How do you grip a surface where oily and charged side chains sit side by side? Burying the oily ones pays, but stripping water from a charge is costly unless a partner takes its place. That is the problem this bacterial DUF433 domain-containing protein poses for a nanobody.

The target: MSQPLLERITVNPAIFGGKPIIRGRRLAVEHILGMLAAGDTPETILQGYDWLEPADIQACLAFPTRQT

The starting nanobody: QVQLVESGGGSVQAGGSLRLSCAASGRPHILIAMAWFRQAPGKERENVAVIELFYGGTYYAESVKGRFTISRDNAKNTVYLQMNSLKPEDTAVYYCAADNGGYTDIYTEKAYKYWGQGTQVTVSS

Predicted structure:
């Protein structure tokens, strides 16, 4: 399950300098994690993006995070 | 929900300077890019400058390069537009706009979900 889930996380060198993003869109894993850390619920986050799916948030949580 | 409030507009003679401010409130942590747009009378609204809030980077319309600088104060959730060497053709209503992500083209109006009400800049010759 984690392999198909992590396929939702892509890289585009032209977007955020190649930081991990969600399905080619201008929204990074770090943005989702920052919203959760600020206290937003997954439901609140999903309401802000009509294209975003619950599995995308799960993918962000499962994604290995790099320091610096 | 994000609210944007512009300030710093006014009248100035050609060659002068002004600094615009845009304060974000509500849920500013969701913002990914902020931009300044302007609309002169009888013209379509156009992008002036963009700043990427998380990953850096600034972009400027060709007509303002070298004269305008966009910057951010992280502690205040405030973005600035420093406008130097002002010309009469810079006369417009200036709008602050903010993007919460998802769209790849951040140089057009449709990428921006949140907008201020605008501040007038008038440059006399």
């Amino acid at each position: 399950m984690s392999q198909p889930l992590l396929e939702r996380i892509t890289v585009n060198p032209a977007i955020f300098g190649g930081k991990p993003i969600i399905r080619g869109r201008r929204l990074a894993v770090e943005h989702i994690l920052g919203m959760l850390a600020a206290g937003d619920t997954p439901e609140t986050i999903l309401q802000g993006y009509d294209w975003l799916e619950p599995a995308d948030i799960q993918a962000c949580l499962a994604f290995p995070t790099r320091q610096t | 929900q994000v609210q944007l409030v512009e300030s710093g507009g006014g009248s100035v003679q050609a060659g002068g300077s002004l600094r615009l401010s845009c304060a974000a409130s509500g849920r500013p942590h969701i913002l990914i890019a902020m931009a300044w747009f302007r609309q002169a009378p009888g013209k379509e609204r156009e992008n002036v400058a963009v700043i990427e809030l998380f990953y850096g980077g600034t972009y400027y319309a060709e007509s303002v390069k070298g004269r305008f600088t966009i910057s951010r104060d992280n502690a205040k959730n405030t973005v600035y537009l420093q406008m130097n060497s002002l010309k009469p053709e810079d006369t417009a209503v200036y709008y602050c706009a903010a993007d919460n992500g998802g769209y790849t083209d951040i140089y057009t109006e449709k990428a921006y979900k949140y907008w201020g009400q605008g501040t007038q800049v008038t440059v006399s010759s």

Every structure and binding outcome here is computed, not measured. Numbering is sequential along each chain. Substitutions are always in the nanobody, whose binding loops are CDR1, CDR2 and CDR3, and each mutant is built on and compared with the template, the best design so far.

What affinity change is expected from G102E, replacing a CDR3 glycine whose backbone hydrogen-bonds to that of target R26? An increase, and this mutant becomes the template. The glutamate rests against target W51, despite the like charge of target D50 nearby. CDR1 also shifts: R27 trades its salt bridge with target D40 for a bond to the target's T44 backbone, and I30 reaches target G48 and Y49. The new packing probably outweighs any repulsion.

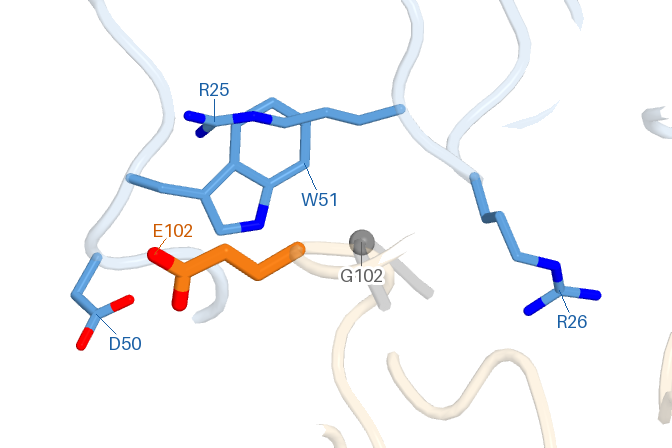
G102E, with the old residue in gray, the new one in orange, and target R25, R26, D50 and W51 in blue. Dashes in these pictures mark polar contacts in a single prediction; the discussion ignores those that don't recur across predictions.

In CDR2, E52 forms a salt bridge with target R26, while Y114 in CDR3 grazes target G48. Does E52P+Y114Q give the target a stronger partner? No, a predicted equivalent, so the template stays. Neither new residue holds a contact, but the nanobody's Q1 finds target Q47, and its R27 regains target D40. Those gains may offset the lost bridge.

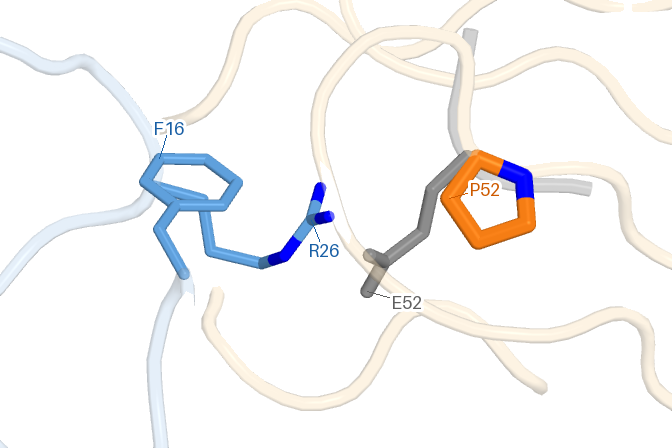
E52P beside target F16 and R26.

I30 in CDR1 lies against target G48 and Y49, and F54 in CDR2 against target H31. Is I30G+F54Y beneficial, detrimental or neutral? Strongly detrimental, by prediction. Glycine keeps the backbone bond to target Y49 but loses the packing, while tyrosine touches target E30 and H31. Removing the isoleucine plausibly leaves a gap and loosens the loop, though the tyrosine may share the blame.

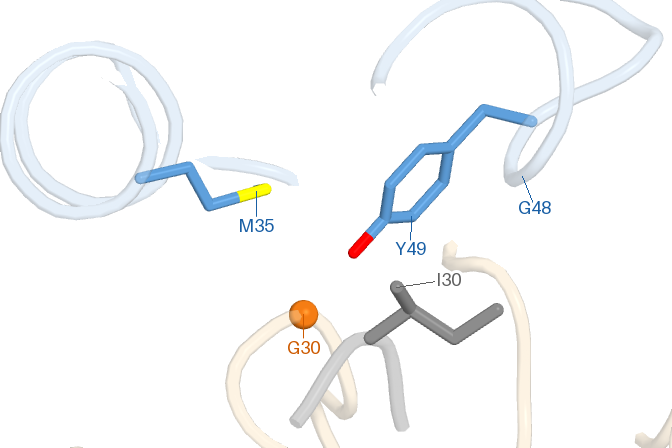
I30G near target M35, G48 and Y49.

I32 in CDR1 nestles among target F16, L27 and H31, F54 also meets that histidine, and I106 in CDR3 leans on target R26. How should I32V+F54M+I106P change affinity? The prediction is a decrease. Methionine and proline retain their predecessors' partners, with methionine adding target E30, but the shorter valine only brushes its neighbors. Looser packing there is a reasonable, unisolated suspect.

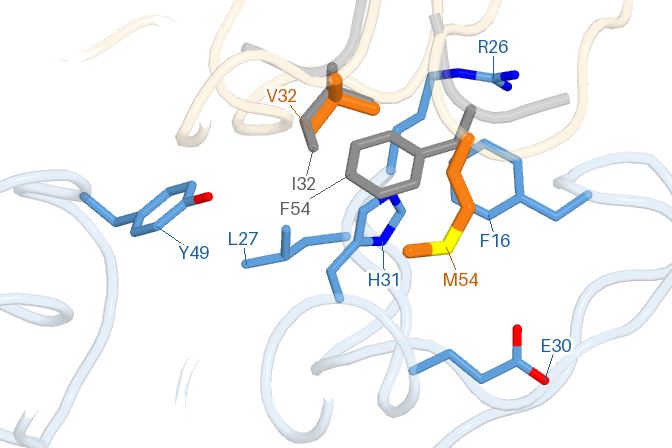
I32V and F54M among target F16, L27, E30 and H31.

Would I32L+Y55Q make a stronger partner, changing that same isoleucine and a CDR2 tyrosine that touches target F16 and K19 and hydrogen-bonds to target E30? No, a weaker one is predicted. Leucine keeps target L27 and H31 but misses F16. Glutamine contacts target F16 and bonds to its backbone, yet gives up K19 and E30. Each replacement seems to cover less of the surface.

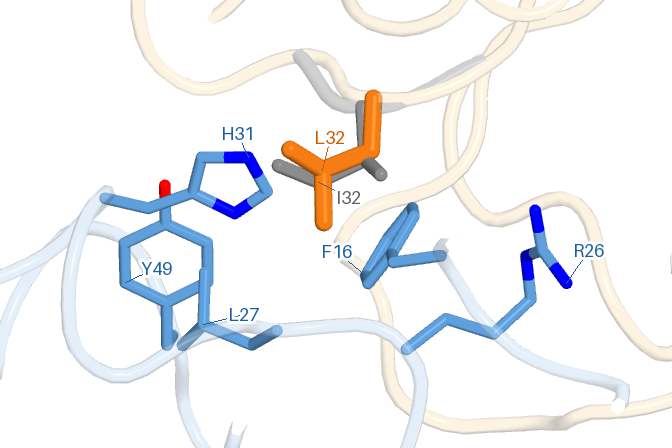
I32L with target F16, L27 and H31.

In CDR3, G101 now makes the backbone-to-backbone hydrogen bond with target R26, which Y103 lightly touches. Which label fits G101E+Y103F: beneficial, detrimental or neutral? Detrimental, by a wide predicted margin. No reliable bound arrangement emerges, so there are no contacts to explain it. One guess is that the loop needs glycine's small size or unusual backbone angles here.

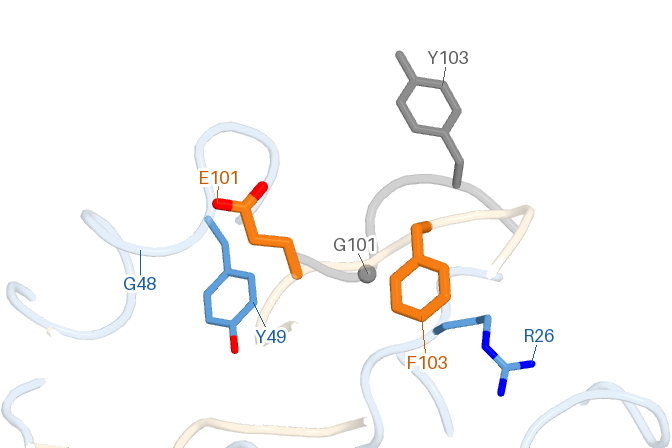
G101E and Y103F near target R26, G48 and Y49.

What is the expected effect of I32V+A33D, which alters the isoleucine lying on target F16, L27 and H31 and an adjacent alanine that just reaches target R26? A large increase in affinity, and both substitutions join the template. The aspartate forms a salt bridge with target R26, and the valine settles against that arginine and target F16. The added charge pair is the likeliest cause, since valine also appeared in a losing mutant, but neither substitution is tested alone.

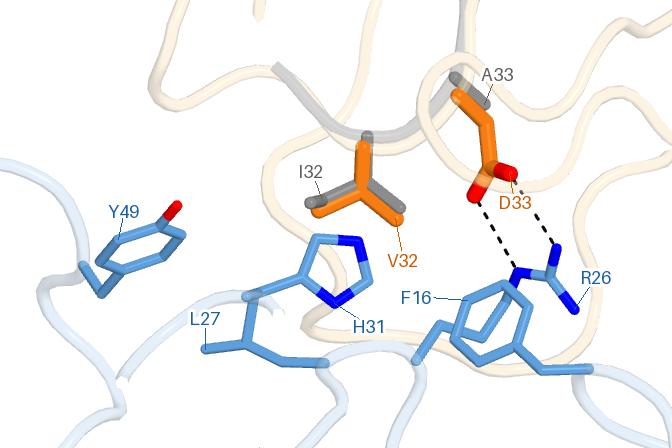
I32V and A33D beside target F16, R26, L27 and H31.

The nanobody's R27 bonds to the backbone of target T44, D33 pairs with target R26, and E102 sits on target W51. Does R27H+D33A+E102D offer a stronger partner? No, a far weaker one by prediction, with no trustworthy placement on the target. Alanine cannot form the salt bridge, and the other two replacements have less reach, so several anchors may fail together.

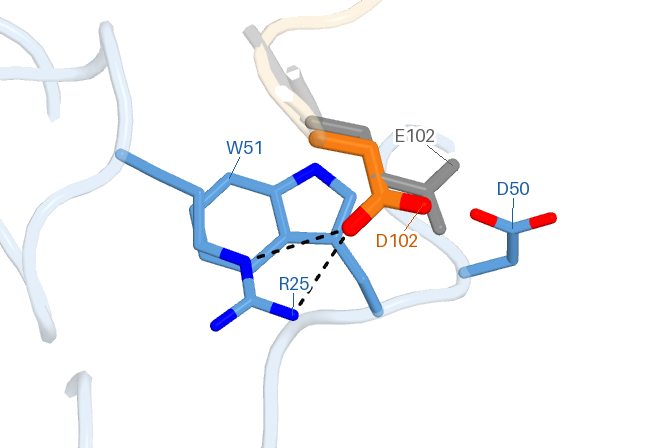
E102D near target R25, D50 and W51.

R27 and G101 hold the target's backbone at T44 and R26 respectively, and K113 in CDR3 pairs with target D50. Does R27N+G101D+K113Y help, hurt or change nothing? It is predicted to hurt badly. The modelled complex is too uncertain to read. Losing a charge pair could matter, as could shortening the arginine or crowding the glycine's position.

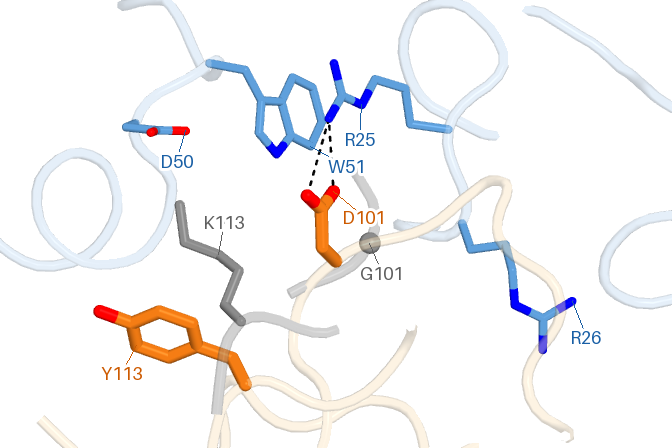
G101D and K113Y with target R25, R26, D50 and W51.

V32 contacts target F16 and R26, and E102 lies on target W51, close to the target's D50. What affinity change should V32E+E102Y bring? None to speak of is predicted, and the template stands. The new glutamate hydrogen-bonds to target H31 and Y49, while the tyrosine lies against target R25 and W51 and bonds to R25 through its own backbone. Apparently one set of contacts replaces another of similar worth.

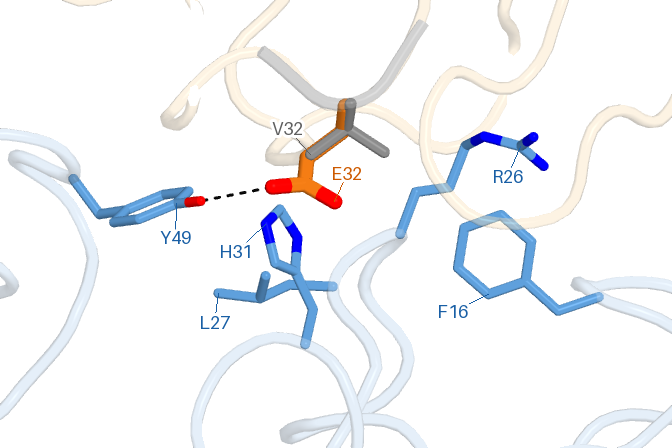
V32E among target F16, R26, L27, H31 and Y49.

Does G101I alone, at the glycine bonded to the backbone of target R26, give a stronger partner? No, the computed result is a much weaker one. Isoleucine meets target Y49, but the backbone bond disappears, and the nanobody's I30 loses target G48 and Y49 as CDR1 rearranges. This single substitution suggests that a side chain here keeps the two backbones apart, which also fits the earlier mutants carrying acids at this position.

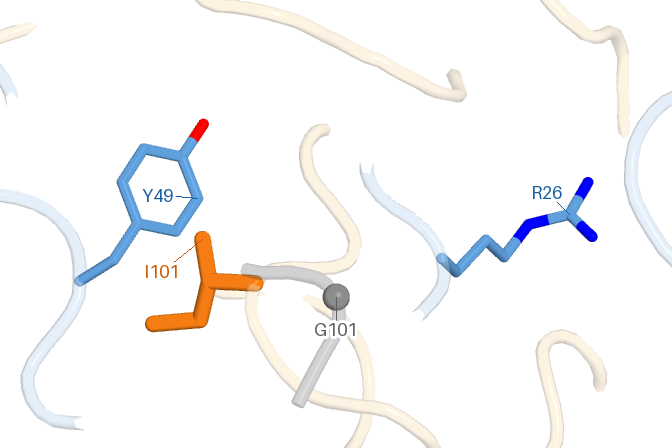
G101I beside target R26 and Y49.

H29 in CDR1 touches target M35, F54 covers target E30 and H31, and G57 in CDR2 has no lasting contact. Is H29S+F54M+G57N beneficial, detrimental or neutral? Beneficial in the prediction, and all three are carried forward. The serine's backbone bonds to target H31, methionine keeps phenylalanine's partners, and asparagine makes no stable contact. The nanobody's R27 also recovers its bridge to target D40. A smaller residue may let CDR1 seat better, though the credit cannot be assigned.

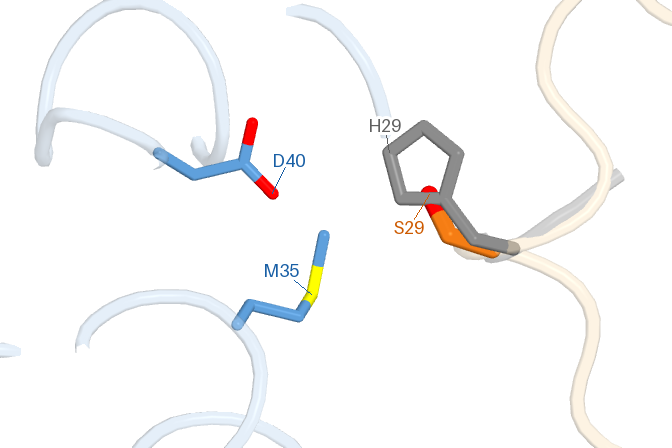
H29S near target M35 and D40.

E52 touches target F16 and pairs with target R26, Y103 skims that arginine, and Y55 now spans target F16, K19, A28 and E30. What is expected of E52D+Y55N+Y103H? A decrease in affinity. Aspartate and histidine preserve the old contacts, but asparagine manages only a hydrogen bond to target K19. That points, tentatively, to the loss of the broad tyrosine ring.

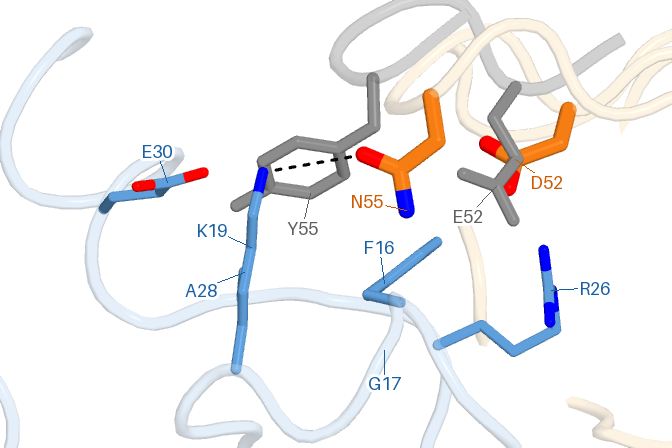
Y55N and E52D with target F16, K19, R26, A28 and E30.

Is G101Y+E102F+I106D a stronger partner, given that G101 and I106 both engage target R26 and E102 rests on target W51? No, it is predicted to be far weaker, and no convincing complex appears. Contacts cannot tell us why, but a bulky ring in place of the glycine fits the crowding idea. The other two substitutions may add to the damage.

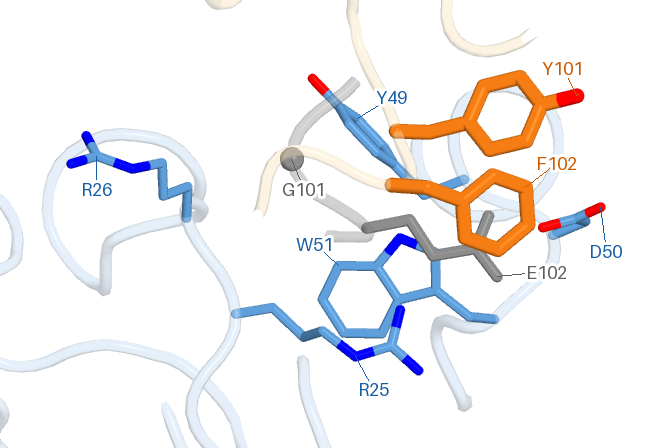
G101Y and E102F near target R26, Y49, D50 and W51.

L31 in CDR1 makes glancing contact with target H31, while Y55 covers the patch around target F16 and bonds to target E30. Would you call L31I+Y55N beneficial, detrimental or neutral? Detrimental, as modelled. Isoleucine holds no contact, asparagine scarcely reaches target F16, and the nanobody's R27 loses its bridge to target D40. The missing tyrosine is again a likely cause, perhaps along with a disturbed CDR1.

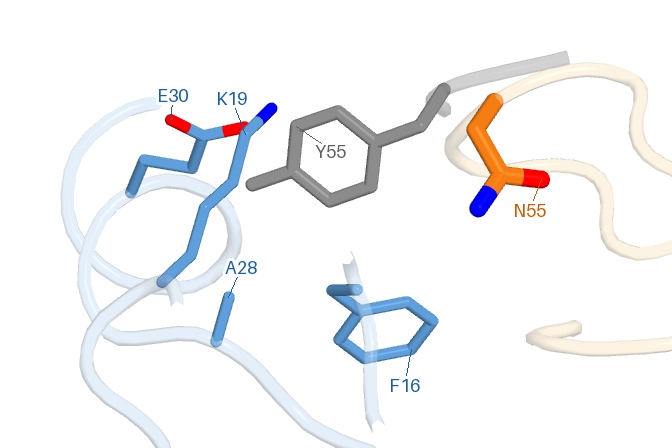
Y55N beside target F16, K19, A28 and E30.

What affinity change is expected from E52L+Y55N, replacing that tyrosine and the glutamate that engages target F16 and R26? A large decrease. Leucine only grazes the arginine, and asparagine has no lasting partner. An earlier template tolerated losing this salt bridge with the tyrosine still present, so the harm may come from removing both CDR2 anchors at once.

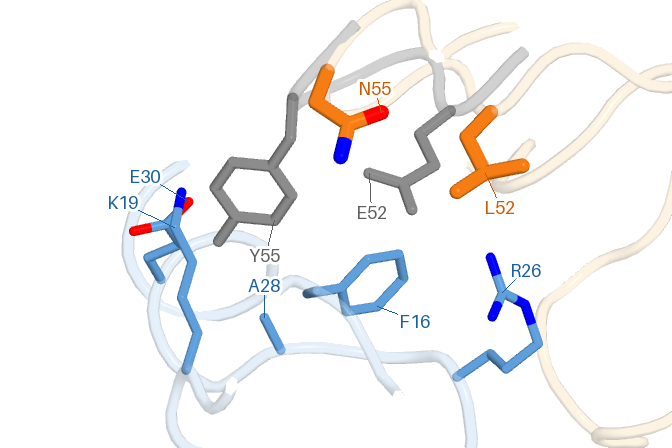
Y55N and E52L with target F16, K19, R26, A28 and E30.

The best design overall is H29S+I32V+A33D+F54M+G57N+G102E. It is predicted to bind far better than the starting nanobody, and its interface is modelled with confidence.

Its sequence: QVQLVESGGGSVQAGGSLRLSCAASGRPSILVDMAWFRQAPGKERENVAVIELMYGNTYYAESVKGRFTISRDNAKNTVYLQMNSLKPEDTAVYYCAADNGEYTDIYTEKAYKYWGQGTQVTVSS

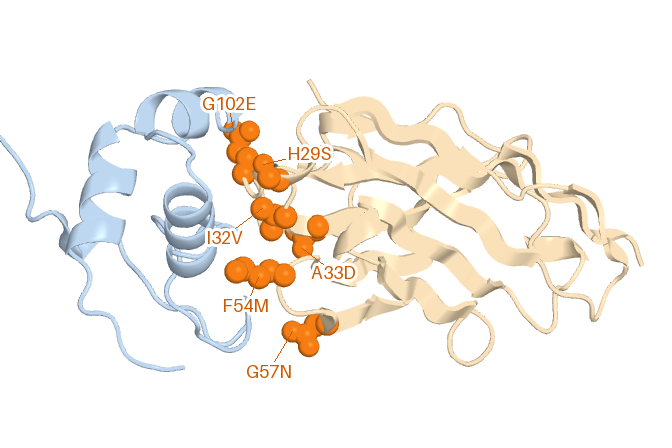
The final complex, with the target in pale blue, the nanobody in pale orange and the side chains that differ from the start as orange spheres.

So what does this target want? The predictions favor a binder that surrounds target R26, with acids at nanobody positions 33 and 52 for its charge, aliphatic side chains at 32 and 106 alongside it, and glycine at 101 against its backbone. Around that center, they favor a hydrophobic residue at 30 for target G48 and Y49, tyrosine at 55 across target F16, K19, A28 and E30, and a side chain at 102 long enough to lie on target W51. The best design also has serine at 29, methionine at 54 over target E30 and H31, and basic residues at 27 and 113 facing target D40 and D50, though none is tested alone.

There is some latitude, since glutamate at 32 together with tyrosine at 102 is predicted to serve about equally well. The clearest thing to avoid is a side chain at 101, as every mutant carrying one fares far worse. On less direct evidence, the predictions also discourage stripping the side chain from 30, swapping the ring at 55 for a small amide, or removing the acid at 33.